# Substitutions in a nanobody against enoyl-CoA hydratase

The target is enoyl-CoA hydratase from Actinomycetota.

Target sequence: MADTSQSLVNLERRDDGVAVLTLENPKVNALSSAVLRQLQAAAESLIETPPGAVVITGGERVFAAGADITEFAGPDEARVIGRLFHDALNAVAAIPRATIAAVAGFALGGGCELALACDFRMATPKTRFGQPEILLGIIPGGGGTQRLARLVGPARAKDMIFTGRQVRADEALAMGLADRVVEAEELHAEALAWAAALASGAVSAQGSAKAAIDQGLDGSLATGLELEQGRFVEVFATDDARIGVAAFLEHGPGHADFTGR

Starting nanobody, numbered sequentially: QVQLQESGGGLVQAGGSLRLSCKASGIIFSLTEMTWYRQAPGKERELVALITGNGVTRTVDSVKGRFTISRDNVQNTVYLEMNNLKPEDTAVYYCNANSVAEAEEYWGQGTQVTVSS

In silico complex, binder last:
Amino acid sequence: MADTSQSLVNLERRDDGVAVLTLENPKVNALSSAVLRQLQAAAESLIETPPGAVVITGGERVFAAGADITEFAGPDEARVIGRLFHDALNAVAAIPRATIAAVAGFALGGGCELALACDFRMATPKTRFGQPEILLGIIPGGGGTQRLARLVGPARAKDMIFTGRQVRADEALAMGLADRVVEAEELHAEALAWAAALASGAVSAQGSAKAAIDQGLDGSLATGLELEQGRFVEVFATDDARIGVAAFLEHGPGHADFTGR
Amino acid sequence: QVQLQESGGGLVQAGGSLRLSCKASGIIFSLTEMTWYRQAPGKERELVALITGNGVTRTVDSVKGRFTISRDNVQNTVYLEMNNLKPEDTAVYYCNANSVAEAEEYWGQGTQVTVSS
């Protein structure tokens, strides 16, 4: 097919080691099939060539609001879009670096699911999280039934999903759905500063810890401890482990100049 | 374009009742969470009650049992039934809409409720 695709997902790699992934699908950054495919491609690029840390944003007004429901025609079409959601958001979750969702305004439906696929969510007093799919007689199809419940507990997740209600930043912070709340004017700068601080650290070790945590939680404690042990041993072969131990022995804590290798 | 128009405010004696209305246009009303806020003189605006598109309600403790929020999705109107009014309920009452479809928050101009002792 003739592909004159508009860029709907912009990836910027900054000098400070932060990659910024920006949704650009006016007016609400709906997670259409095209957006999901570009999001997956961007996430896979970040997996193949990892930055120091990642910020995911929808700009200053809105993060993302749902899927493009005008394309739904029934179960067969839902299977296709559901697979696209899972593939894209699993790729985001698998990025081997810290990921921060900078959530301006609304993160609803698929947008909330994208925010949940990130490691952290930074919000503002104007931010609203929600899974409103029930208002259409359907359920979250992009991991919301799973990631939300694991993050805030099943009772809070059921309340949000069954009611379709919007959760404000103060409640989101209290339940662990949001990790930091900053003023809307400061969101972009604060997300970048947070990501830059993480990017200046031992990012290979951060990625190993992330994998151990995330994969370990998929099974029993015993299996998780085995996964942790493997990652722990592997990290001692990195340059950063050598650099960190040497710097500590010479200067004490906080003096390592990590390479991310 | 989105418009929210409140009505039904006024002066009432303590113990009395009022019914506020907010008619909405320019939004997909059945997919919009509607909220009533109020702002007393010298105080910050505070949430009073909300109702989801499918009719689930929440009401703050200070007005629970006295205020009831409801909606009419045919008339695109949200209501606040206020019973057993107290002087402390004196405020400008604002209608608020959080539209899923637009990913925007909208405010009405407000309606004054004054409760005399």
């Amino acid at each position: 097919m003739a592909d004159t695709s508009q860029s709907l997902v912009n990836l910027e790699r900054r000098d400070d080691g932060v990659a910024v992934l920006t949704l650009e699908n006016p007016k609400v950054n709906a997670l259409s099939s095209a957006v999901l495919r570009q999001l997956q491609a961007a996430a896979e690029s970040l997996i193949e060539t990892p930055p120091g840390a990642v910020v995911i944003t929808g700009g200053e007004r809105v993060f993302a609001a749902g899927a493009d429901i005008t394309e739904f025609a029934g179960p067969d079409e839902a299977r296709v879009i559901g697979r696209l959601f899972h593939d894209a958001l699993n790729a985001v979750a698998a990025i081997p670096r810290a990921t921060i969702a900078a959530v301006a305004g609304f993160a609803l439906g698929g947008g909330c699911e994208l925010a949940l696929a990130c490691d952290f969510r930074m919000a503002t007093p104007k931010t609203r999280f929600g899974q409103p799919e029930i208002l259409l007689g359907i359920i979250p199809g992009g991991g919301g039934t799973q990631r939300l419940a694991r993050l805030v507990g099943p009772a809070r997740a059921k309340d949000m999903i069954f009611t379709g209600r919007q959760v404000r930043a103060d409640e989101a912070l209290a339940m662990g759905l949001a990790d930091r709340v900053v003023e809307a004017e400061e969101l972009h700068a604060e997300a970048l500063a947070w990501a830059a601080a993480l990017a200046s650290g031992a990012v290979s070790a951060q990625g190993s810890a992330k994998a151990a945590i995330d994969q370990g939680l998929d099974g029993s404690l015993a299996t998780g401890l085995e996964l942790e042990q493997g990652r722990f041993v592997e990290v001692f072969a990195t340059d950063d482990a050598r650099i960190g131990v040497a710097a500590f022995l010479e200067h004490g804590p906080g003096h390592a100049d990590f390479t991310g290798r | 374009q989105v418009q929210l128009q409140e009505s039904g405010g006024g002066l009432v004696q303590a113990g009395g009742s009022l019914r506020l209305s907010c008619k909405a246009s320019g939004i997909i009303f059945s997919l919009t969470e509607m909220t009533w806020y109020r702002q007393a003189p010298g105080k910050e605006r505070e949430l009073v009650a909300l109702i989801t598109g499918n009719g689930v309600t929440r009401t703050v403790d200070s007005v629970k049992g006295r205020f009831t929020i409801s909606r009419d999705n045919v008339q695109n109107t949200v209501y606040l039934e206020m019973n057993n009014l107290k002087p402390e309920d004196t405020a400008v009452y604002y209608c608020n809409a959080n539209s899923v479809a637009e990913a925007e928050e909208y405010w009405g101009q407000g309606t004054q409720v004054t409760v005399s002792s």

All structures and binding effects described here are computed, and only experiments could confirm them.

## Trial 1: N54D+A103L

N54D+A103L gives a large predicted loss against the starting design, the first parent. In the parent, N54 in CDR2 rests on target L135, while A103 in CDR3 sits against target V28 and F106 and hydrogen-bonds through its backbone to target R61. The variant has no reliable modelled pose. A charge beside leucine or extra bulk at a snug alanine site could each be responsible.

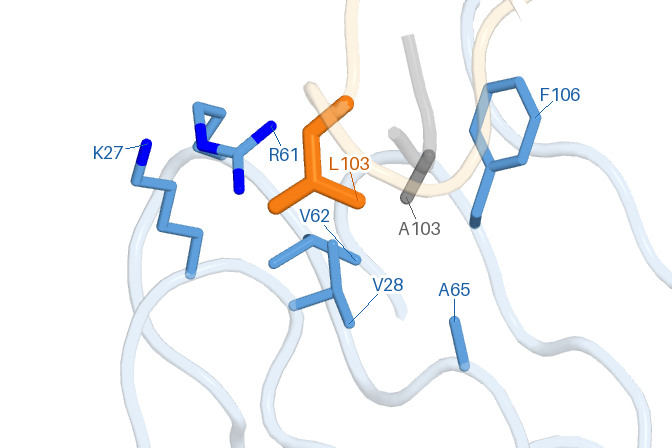
A103L overlaid on the parent's pose near target V28, R61 and F106, with the old side chain gray, the new one orange and target residues blue. Each close-up shows one of several predicted models, with close polar atoms joined by dashes; the text counts only contacts that most of the models share.

## Trial 2: G53S+E104N

G53S+E104N is predicted to be strongly deleterious. The parent's G53 in CDR2 only grazes target L135, and E104 in CDR3 forms a salt bridge with target R61. Asparagine gives up that charge pairing, and serine may strain a turn that suits glycine. The variant cannot be placed with confidence, so the cause stays open.

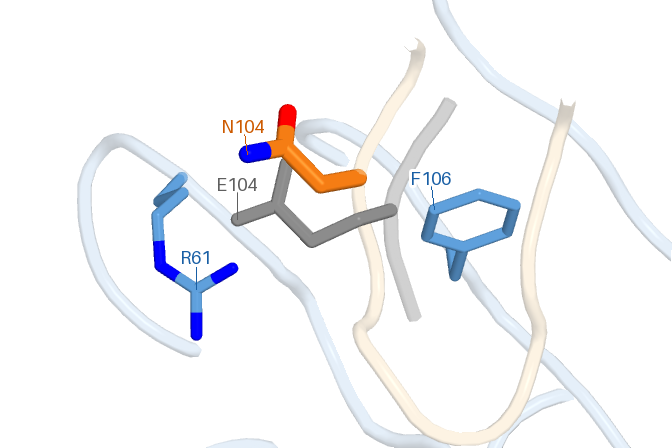
E104N with target R61 and F106.

## Trial 3: E33Q+E104R

E33Q+E104R brings a predicted gain and becomes the parent. In CDR1, glutamine keeps the hydrogen bond that E33 makes to the backbone of target Q166. R104 trades the salt bridge with target R61 for packing against it, despite their like charges. Arginines can stack their flat guanidinium groups, which may offset the repulsion. Neither substitution is isolated, but the original salt bridge appears dispensable.

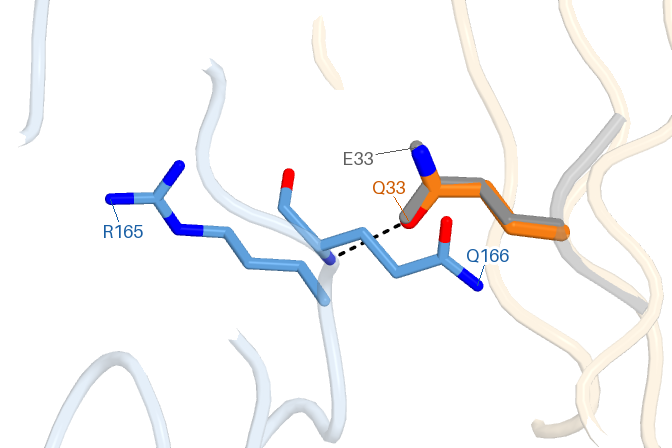
E33Q beside target R165 and Q166.

## Trial 4: T52F+N98F

A large predicted loss follows from T52F+N98F. In the parent, T52 in CDR2 lies against target R165. N98 in CDR3 contacts target F106 and Q166, and its backbone hydrogen-bonds to the latter. No dependable pose emerges for the variant, possibly because one or both phenyl rings are too large for sites that hold small polar residues.

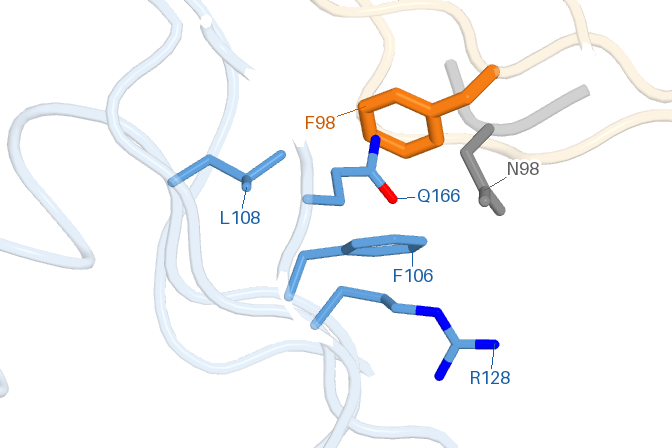
N98F among target F106, L108, R128 and Q166.

## Trial 5: Q33Y

Q33Y alone is predicted to be strongly deleterious. The parent's glutamine hydrogen-bonds to the backbone of target Q166, whereas the tyrosine variant has no trustworthy placement. Tyrosine can also form hydrogen bonds, but its rigid ring probably cannot fit where a slender, flexible side chain reaches the target's main chain.

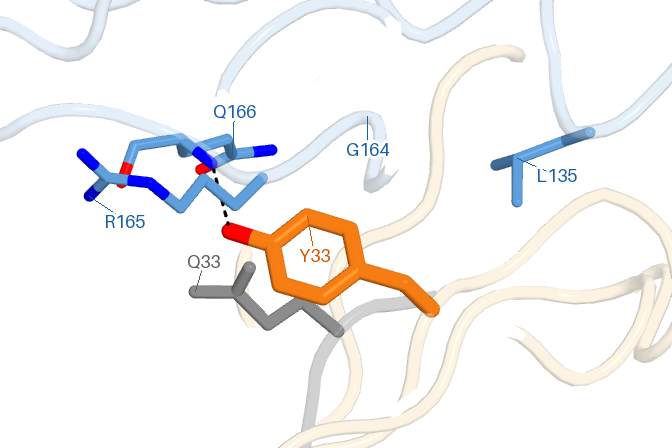
Q33Y with target L135, G164, R165 and Q166.

## Trial 6: N54Q+E105P

For N54Q+E105P, the prediction is a large loss. The parent's N54 touches target L135, and E105 in CDR3 forms a salt bridge with target R128. The new contacts are too uncertain to read. Proline removes the charge and restricts the backbone, a plausible cause, although the longer amide at binder position 54 may contribute.

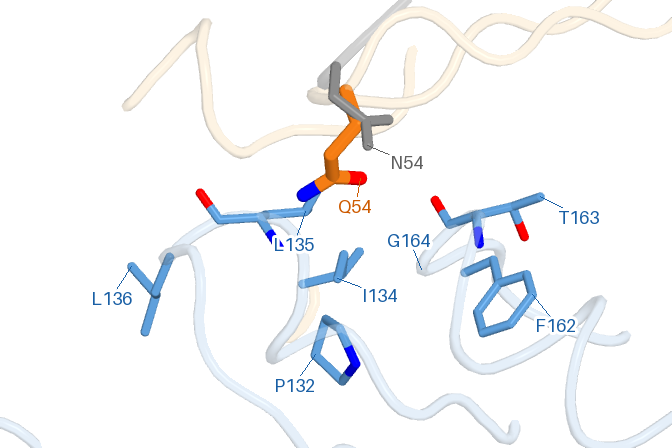
N54Q overlaid on the parent's pose, with target residues including I134, L135, L136 and T163.

## Trial 7: L31I+R58N

L31I+R58N produces a large predicted loss. In the parent, L31 in CDR1 leans on target L135, and R58 in CDR2 pairs with target D159 while lying near the like charge of target R165. The variant finds no convincing pose. Asparagine cannot replace the salt bridge, and isoleucine branches closer to the backbone than leucine, so either change could matter.

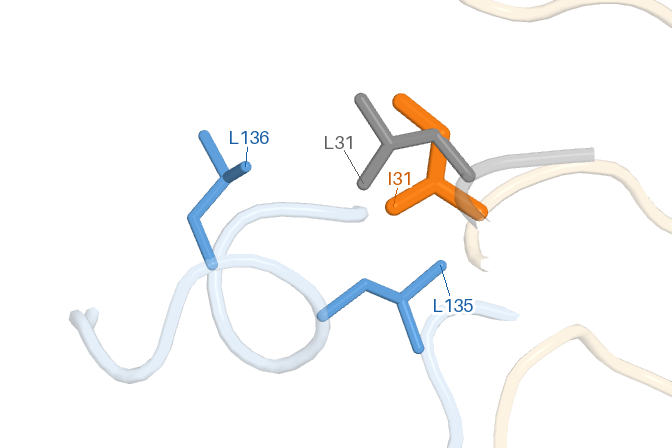
L31I next to target L135 and L136.

## Trial 8: G53S+A101D

The pair G53S+A101D is predicted to be highly deleterious. Both parent residues are peripheral: G53 brushes target L135, and A101 in CDR3 scarcely reaches target V28. These light contacts do not explain the result, and the variant's pose is unresolved. G53S now appears in two large losses, which suggests that CDR2 needs glycine here, though the substitution is never tested alone.

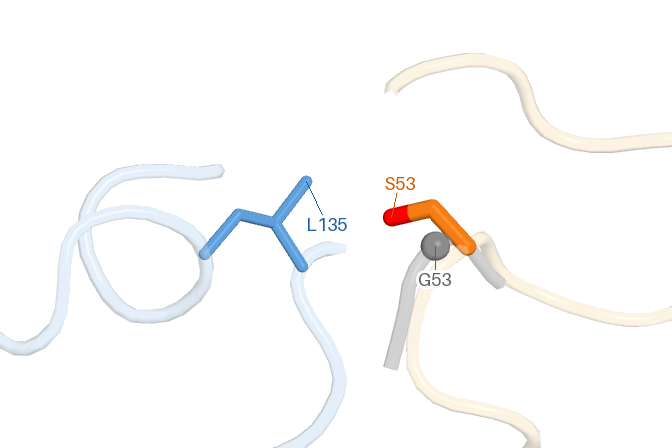
G53S near target L135.

## Trial 9: Q33H

Q33H leads to a predicted loss. Histidine lies against target L135 and Q166, and its hydrogen bond goes to the backbone of target G164 instead of Q166. Meanwhile, binder N98 loses its packing on target F106 and its backbone hydrogen bond to Q166. As with tyrosine, a ring seems to fit poorly, here making local contacts at the expense of another loop.

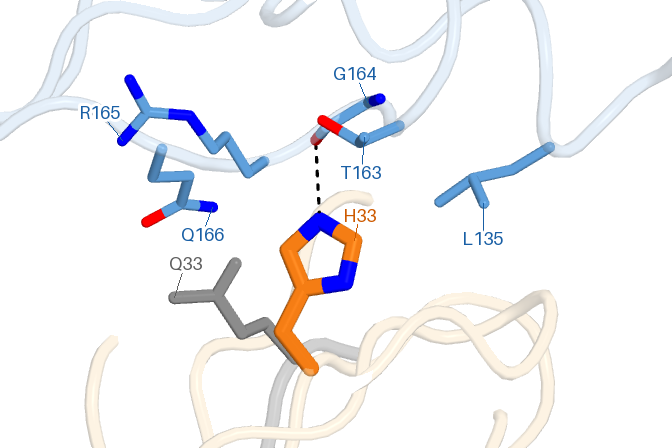
Q33H with target L135, T163, G164, R165 and Q166.

## Trial 10: L31W+Q33E

L31W+Q33E is predicted to be beneficial. Where L31 contacts target L135, tryptophan contacts the neighbouring L136, and its broad ring may cover this hydrophobic patch better. The restored E33 keeps the hydrogen bond to the backbone of target Q166 and also packs against that residue, while binder N98 stops doing so. The two contributions cannot be separated. This variant becomes the parent, differing from the start by L31W+E104R.

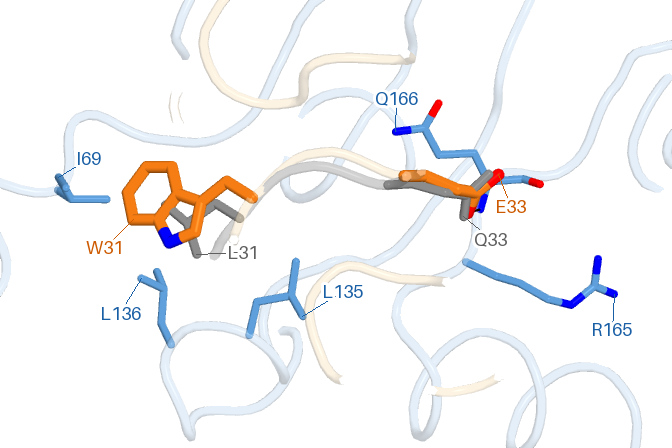
L31W+Q33E with target I69, L135, L136, R165 and Q166.

## Trial 11: E33Q+E102Q

E33Q+E102Q results in a predicted loss. Q33 preserves both the hydrogen bond and the packing with target Q166. In CDR3, E102 only skims target V28 and R61, whereas Q102 makes a backbone hydrogen bond to R61. The contacts therefore offer no explanation. One possibility is that removing two negative charges weakens the attraction to this arginine-rich surface.

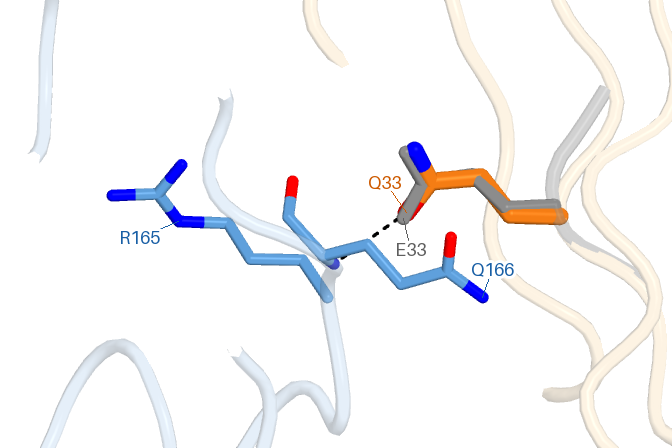
E33Q shown with target R165 and Q166.

## Trial 12: E33Q+V56N

E33Q+V56N is predicted to be neutral, and the parent is retained. Q33 again reproduces glutamate's contacts with target Q166, and N56 in CDR2 rests on target T163 as valine does. Unless opposing effects cancel, binder position 33 accepts either acid or amide, and position 56 tolerates a small polar residue. This also points tentatively to E102Q as the source of the previous loss.

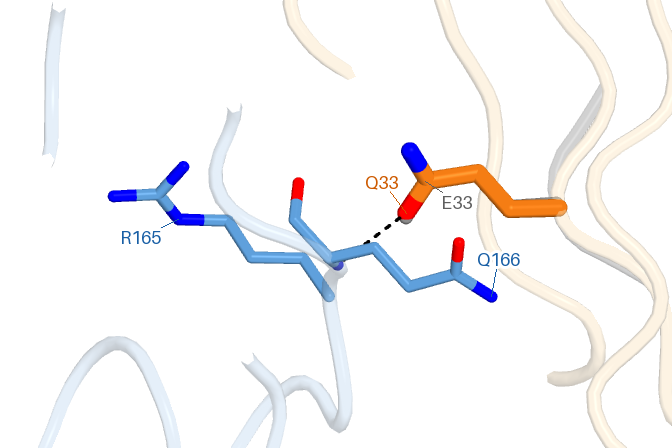
E33Q alongside target R165 and Q166.

## Trial 13: V100I

V100I yields a predicted gain and is carried into the parent. Like valine, isoleucine at this CDR3 position nestles against target L108 and P132, and its extra carbon probably fills the nonpolar site more fully. Packing also appears elsewhere, between binder framework residue L47 and target R168 and between binder N98 and target R128. Some of the benefit may thus come from the wider interface settling.

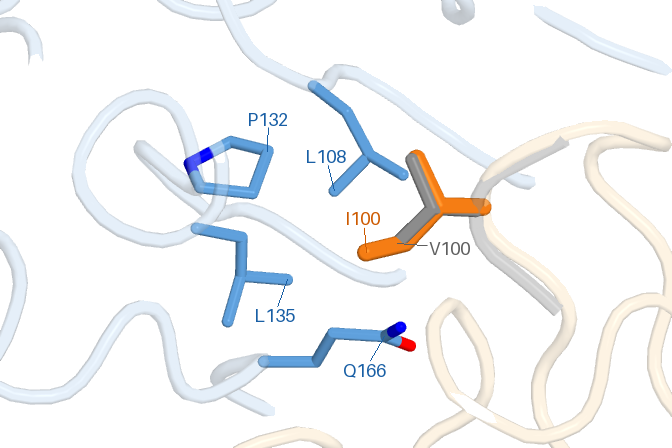
V100I among target L108, P132, L135 and Q166.

## Trial 14: V56P+E105F

With V56P+E105F comes a large predicted loss. The parent's V56 touches target T163 and its E105 pairs with target R128, but the variant cannot be positioned reliably. Phenylalanine cannot form that salt bridge, and proline may distort CDR2. As in trial 6, a large loss accompanies the replacement of E105, with a second substitution clouding the cause.

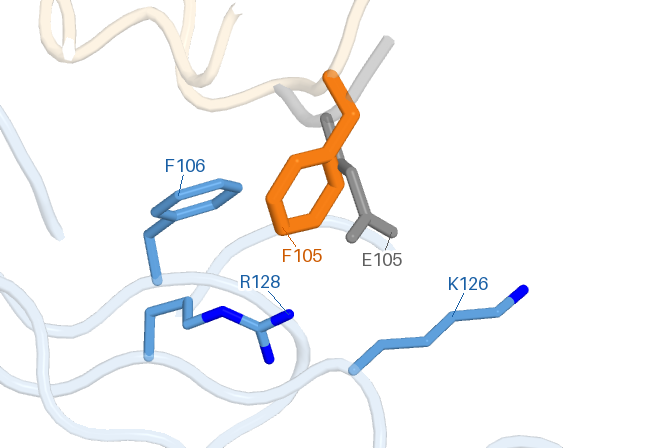
E105F with target F106, K126 and R128.

## Trial 15: E105D

E105D is predicted to be strongly deleterious. Aspartate keeps the salt bridge to target R128, but binder N98 loses its hydrogen bond and packing with that arginine. N98 also exchanges its backbone hydrogen bond to target Q166 for another hydrogen bond and packing there. The shorter acid may hold R128 only by disturbing this network, which suggests that reach matters as well as charge.

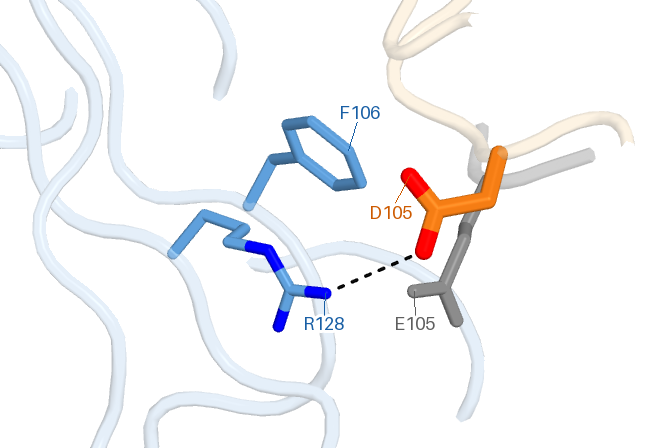
E105D beside target F106 and R128.

## The final design: L31W+V100I+E104R

The best design is the parent established in trial 13. It shows a large predicted gain over the start and has a confidently modelled interface.

Final sequence: QVQLQESGGGLVQAGGSLRLSCKASGIIFSWTEMTWYRQAPGKERELVALITGNGVTRTVDSVKGRFTISRDNVQNTVYLEMNNLKPEDTAVYYCNANSIAEAREYWGQGTQVTVSS

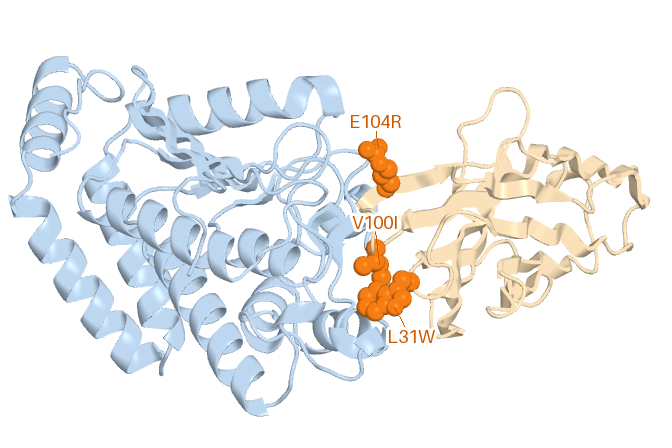
The whole final complex, with the target pale blue, the binder pale orange and the side chains of L31W+V100I+E104R as orange spheres.

## What this target wants from a binder

The predictions favor a precisely fitted polar core. Binder position 33 suits glutamate or glutamine, either of which reaches the backbone of target Q166. In the final design, E33 also forms a salt bridge with target R168, which binder T35 and Y37 hold by hydrogen bonds. Binder position 105 favors the full length of glutamate against target R128, with binder N98 linking target F106, R128 and Q166.

Around this core, the predictions favor hydrophobic coverage. The clearest case is binder I100 against target L108 and P132. Binder W31 on target L136 and binder R104 on target R61 also belong to predicted gains, though each arrives with a second substitution. Binder position 56 appears to accept valine or asparagine against target T163.

The predictions most directly disfavor rings at binder position 33 and a shorter acid at 105. Paired substitutions give weaker grounds for avoiding bulk at 52, 98 and 103 and proline at 56 and 105, and for keeping G53, N54, E102 and the salt bridge from R58 to target D159.